How can a small protein grip a surface where hydrophobic side chains lie among charged ones, spread over a helix, a strand and a chain terminus? Burying the hydrophobic groups is favorable, but any polar group covered along the way needs a partner to replace the water it loses. Here that surface belongs to an NADPH-dependent FMN reductase from Alphaproteobacteria, and the binder is a 77-residue miniprotein.

Target sequence: MTEPLNLFAFSGSHSSNSKTAILIDAVVEEIARTLPIRVTSANIAPFMDNPLGQRRKDLPETARAILDGIENADLLVMGSPVYKGSYSGAFKHVIDMIEPEGLLHKPVLLCAAGGGQRHALMVEHQLRPLFGFFGAASAPIAIYASAADFTEDKITDPALQDRIRLAVKGFAQMVNTI

Starting binder: MEKTIILPDGEEATFSIEDKKPEDPDDLSSSPVYEKKDKDGNDISIYVRNFESLSSGMPRFYYVVYKNGKPVYSGLF

All structures here are computed, and each substitution's effect is inferred from how a structure prediction model rates the interface, not from measurement. Each design is compared with the incumbent, the best one so far.

What happens when the starting binder takes Ser53→Asn and Leu54→Ile? It becomes a far poorer predicted binder, with no reliable placement on the target. In the incumbent, Ser53 ends a strand and hydrogen-bonds to the target's Asp25. Leu54, in the following loop, bonds to Asp25 through its backbone and nestles against target residues Ala21, Ile24, Ser41 and Ala42. Asparagine is longer than serine and isoleucine branches closer to the backbone than leucine, so either could spoil the fit.

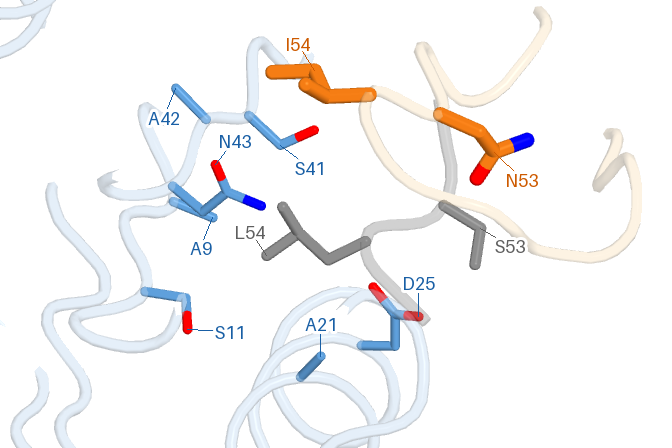
Ser53→Asn and Leu54→Ile, overlaid on the incumbent's pose near target Ala21, Asp25 and Ser41, with old side chains gray, new ones orange and target residues blue. Here and below, any dashes link polar atoms that lie close in one sampled model; some don't hold up in repeat predictions, and the text doesn't count them.

How do Ser53→Ala and Leu54→Phe fare? This design comes out far behind in the prediction, also without a dependable pose. Alanine has no hydroxyl to offer the target's Asp25, and a rigid phenyl ring may not fit where leucine does. The two effects cannot be separated.

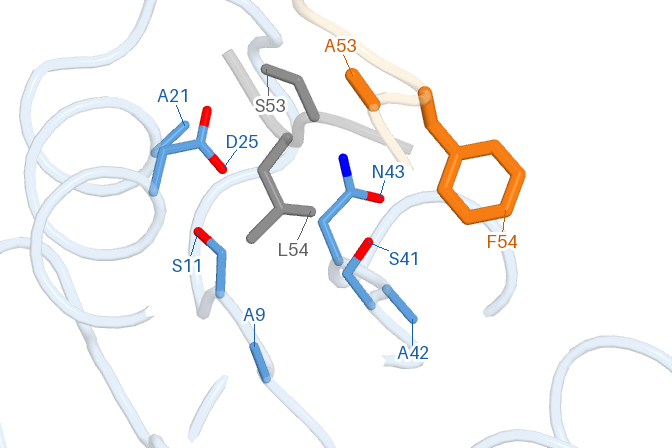
Ser53→Ala and Leu54→Phe, overlaid on the incumbent's pose near target Ala21, Asp25 and Ala42.

Does Ser16→Glu, in the binder's second strand, make a difference? It is predicted to weaken binding. Neither residue keeps a steady contact with the target, so the contacts do not explain the loss.

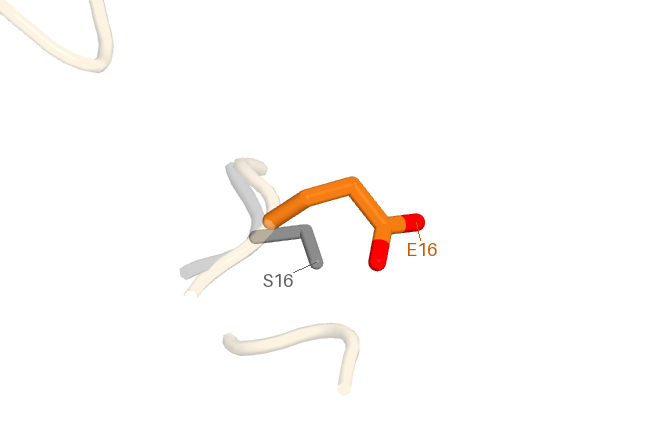
Ser16→Glu, with the old binder overlaid on the new pose and no target residue near enough to draw.

What does Ser55→Val do in the binder's loop? The modelled interaction gets much weaker, and no trustworthy pose remains. Ser55 rests against the target's Ala21 and Ile22 and hydrogen-bonds to Asp25 through both backbone and side chain. Valine might seem to suit the hydrophobic neighbors, but it probably leaves the carboxylate short of a partner while crowding the loop.

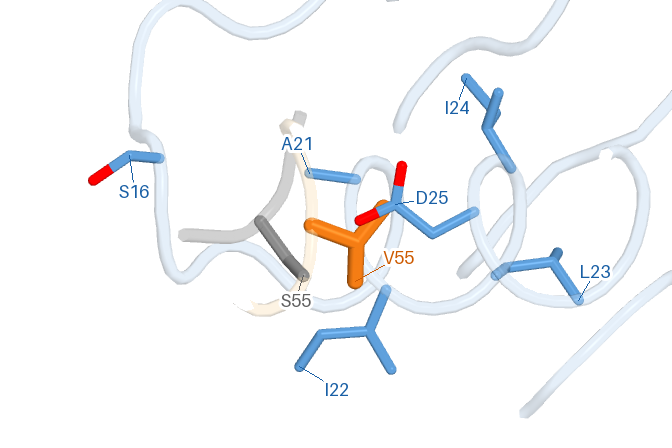
Ser55→Val, overlaid on the incumbent's pose near target Ala21, Ile22 and Asp25.

What about Val64→Thr with Ser74→Thr, in neighboring binder strands? Together they make a much poorer predicted binder, one the model cannot place with confidence. Val64 only grazes the target's Pro4, Pro36 and Ile37, while Ser74 hydrogen-bonds to the target backbone at Ala32 and Leu35. Threonine could add unwelcome polarity at the first position or an obstructing methyl group at the second.

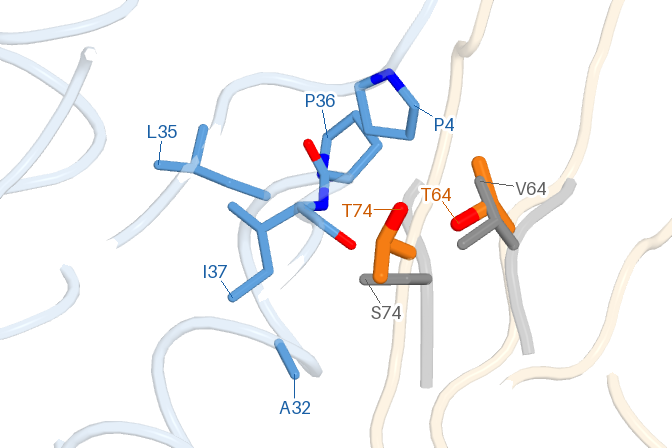
Val64→Thr and Ser74→Thr, overlaid on the incumbent's pose near target Pro4, Ala32, Leu35 and Pro36.

How does the binder respond to Glu52→Ile and Gly75→Ala? The design comes out ahead in the prediction and becomes the incumbent, carrying both substitutions forward. Local contacts hardly change: position 52 keeps its backbone hydrogen bond to the target's Ser41, and position 75 still just brushes Ala32. Elsewhere, binder Tyr62 gains contact with target Val39, and binder Ser74 reaches Pro36 and bonds to the backbone of Ile37. Isoleucine favors strands and alanine is less flexible than glycine, so a steadier sheet is plausible, though neither substitution can be credited alone.

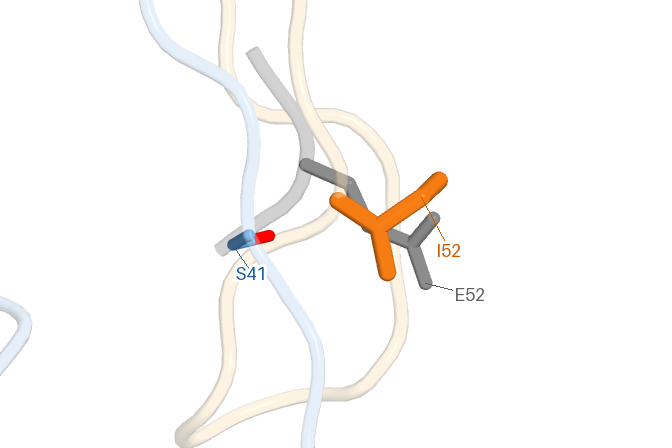
Glu52→Ile beside the target's Ser41.

What follows from Leu54→Lys and Ser55→Lys? Binding is predicted to weaken sharply. The binder adopts a different pose, in which neither lysine holds on to the target. Positive charge near the target's Asp25 might look attractive, but long, charged side chains apparently cannot replace leucine's packing and serine's short hydrogen bond.

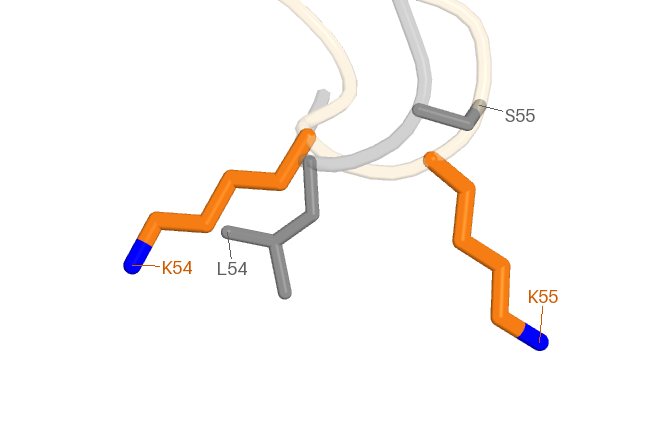
Leu54→Lys and Ser55→Lys, with the old binder overlaid on the new pose and no target residue near enough to draw.

Where do Ala75→Ile and Leu76→Val, at the binder's C-terminal end, leave the design? It falls well behind the incumbent in the prediction. Ile75 touches the target's Ala32 as lightly as alanine does, and the shorter Val76 only skims Glu29, where leucine packs. Binder Arg49 loses its salt bridge to target Glu3, and binder Tyr62 and Val64 lose packing. New contacts, including a salt bridge from binder Asp26 to target Arg38, evidently do not compensate.

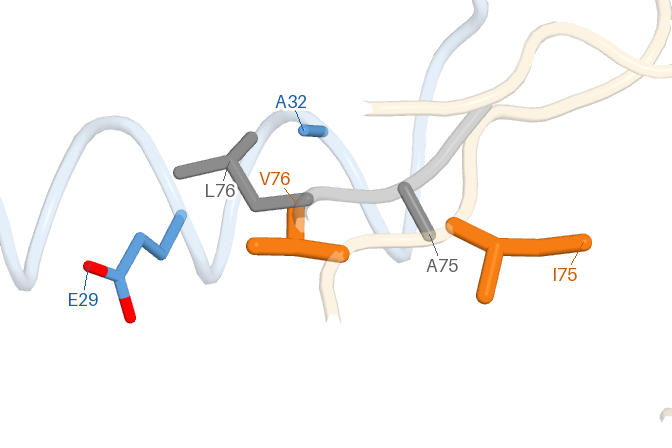
Ala75→Ile and Leu76→Val beside the target's Glu29 and Ala32.

What is the effect of Val72→Ala with Ala75→Tyr in the same strand? The modelled interaction becomes much weaker. Position 72 stays in faint contact with the target's Pro36, and the tyrosine finds no lasting partner. Binder Tyr62 and Ser74 lose their packing on Val39 and Pro36, respectively, which suggests that the sheet sits less snugly.

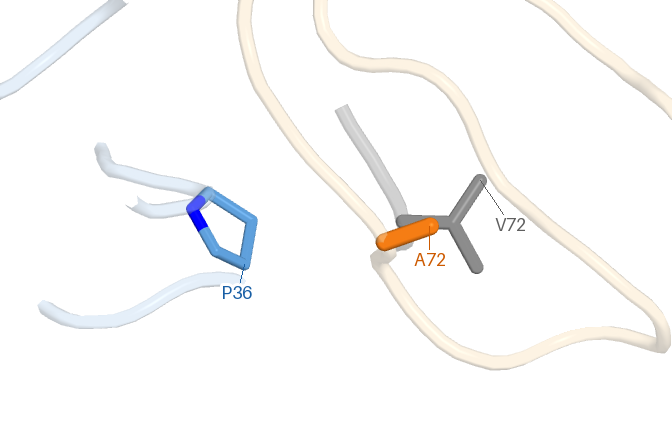
Val72→Ala beside the target's Pro36.

How does Arg60→His work out alongside Ala75→Arg? The result is a far poorer predicted binder. Arg60, in the binder's fifth strand, forms a salt bridge with the target's Glu29, which the shorter, mostly neutral histidine scarcely reaches. Arg75 adds a hydrogen bond to the target backbone at Arg33, but packing on target Arg38 and Val39 is reduced. The lost salt bridge is a likely contributor, although it is not tested alone.

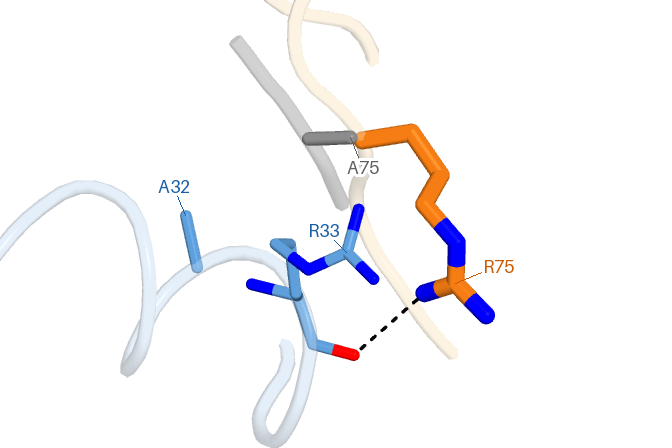
Ala75→Arg beside the target's Ala32 and Arg33.

What does Phe51→Tyr, which adds a hydroxyl in the binder's fourth strand, bring about? It is predicted to strengthen binding, and this design takes over as the incumbent. The ring keeps its packing on the target's Val28 and Val39, now touches Ser41, and gains a hydrogen bond to Asp25. Binder Arg60 also engages Asp25, and binder Leu54 reaches target Ser11. Tyrosine seems to suit this boundary, serving hydrophobic and acidic neighbors at once.

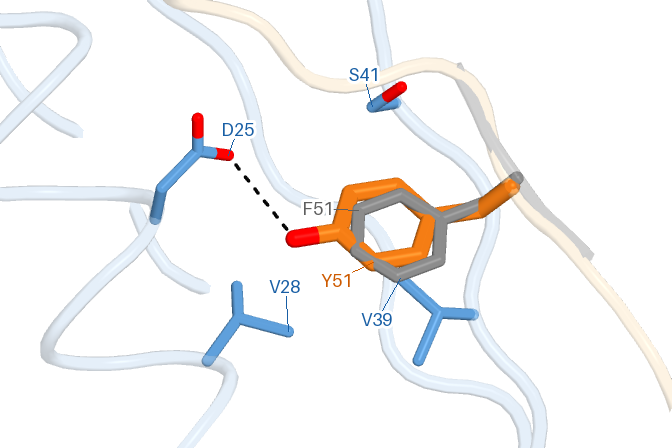
Phe51→Tyr among the target's Asp25, Val28, Val39 and Ser41.

And Tyr62→Leu, in the binder's fifth strand? The prediction puts it far behind. Tyr62 lies against the target's Arg38 and Val39 and hydrogen-bonds to the Val39 backbone. Leucine packs on Ile37 and Arg38 but cannot make that bond, and the newly gained contacts of binder Leu54 and Arg60 disappear. Hydrophobic bulk alone appears insufficient here.

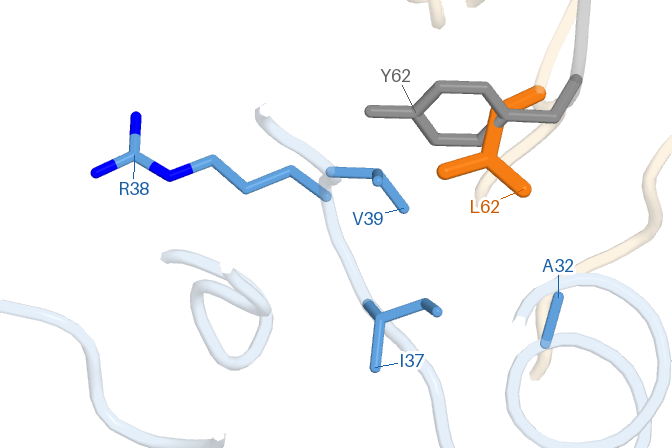
Tyr62→Leu near the target's Ile37, Arg38 and Val39.

What comes of Tyr51→Ala with Arg60→Ile? The modelled interaction weakens greatly. Ala51 retains contact only with the target's Val39, and Ile60 has no steady partner, so both positions let go of Asp25 and the Glu29 salt bridge is gone. Binder Tyr62 also loses its hydrogen bond. The combined loss of packing and polar bonds probably accounts for the drop.

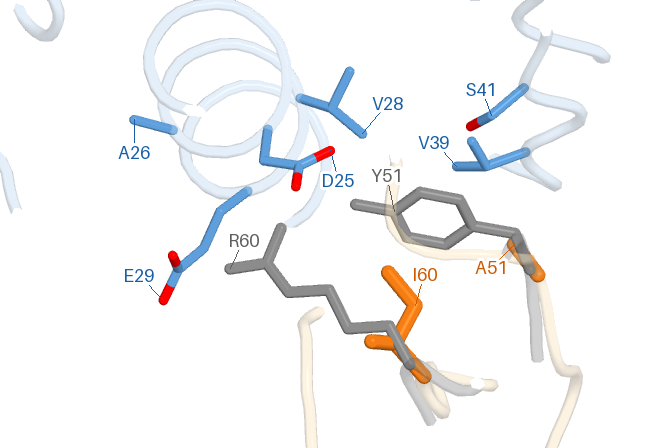
Tyr51→Ala and Arg60→Ile near the target's Asp25, Val28, Glu29 and Val39.

Does Glu23→Val, in a binder loop, alter anything? Predicted binding is essentially unchanged, and the incumbent stays. Neither side chain has a persistent target contact, consistent with a position outside the interface.

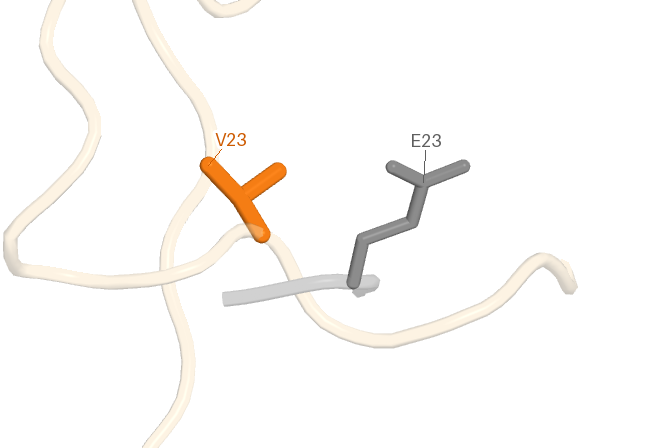
Glu23→Val, with the old binder overlaid on the new pose and no target residue near enough to draw.

What results from Pro71→Thr, in the binder's sixth strand? It is predicted to weaken binding severely, leaving no credible pose. Pro71 packs against the target's Thr2, Pro4 and Pro36. Threonine is more polar and frees the backbone, so it may sacrifice both the ring's fit and its rigidity.

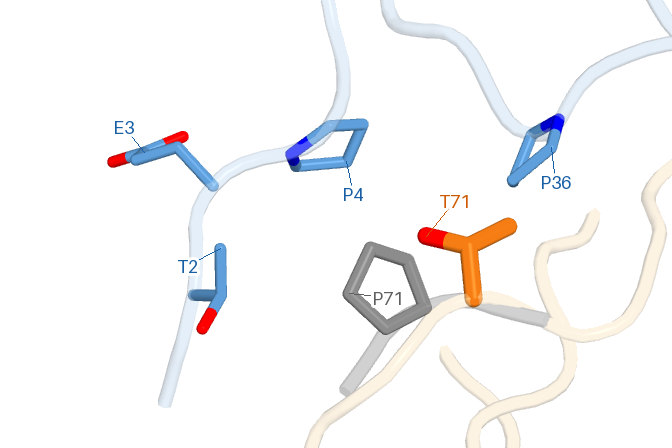
Pro71→Thr, overlaid on the incumbent's pose near target Thr2, Pro4 and Pro36.

The best design overall carries Phe51→Tyr, Glu52→Ile and Gly75→Ala. It is a far better predicted binder than the starting sequence, and its interface is modelled with confidence.

Its sequence: MEKTIILPDGEEATFSIEDKKPEDPDDLSSSPVYEKKDKDGNDISIYVRNYISLSSGMPRFYYVVYKNGKPVYSALF

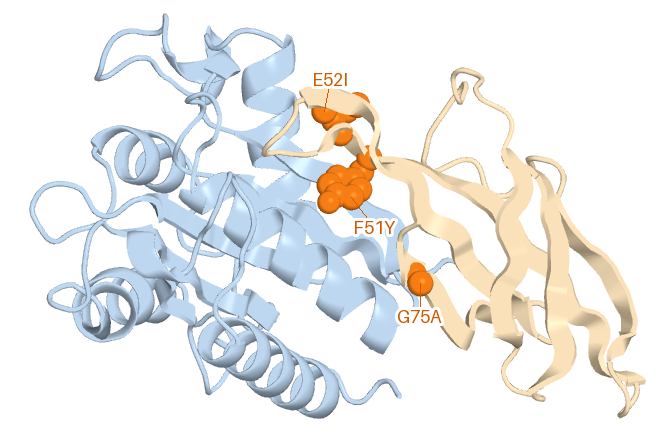
The final complex, with the target pale blue, the binder pale orange and side chains that differ from the start as orange spheres.

What, then, does this target want? The predictions favor surrounding its Asp25 with hydrogen-bond donors, from binder Tyr51, Ser53, Ser55 and the loop backbone, while Leu54 fills the adjacent hydrophobic patch and Arg60 pairs with target Glu29. They favor tyrosine at binder positions 51 and 62, where a ring can pack and a hydroxyl can bond. Toward the target's N-terminus and Pro36, they favor keeping the binder's rigid Pro71 and small, polar Ser74. Ile52 and Ala75 are favored as a pair.

The predictions disfavor valine at binder position 55, leucine at 62, threonine at 71 and, despite its distance from the target, glutamate at 16. On the less certain evidence of paired substitutions, they also argue against reshaping or charging positions 53 to 55, replacing Arg60, shortening Leu76 or putting a large side chain at 75.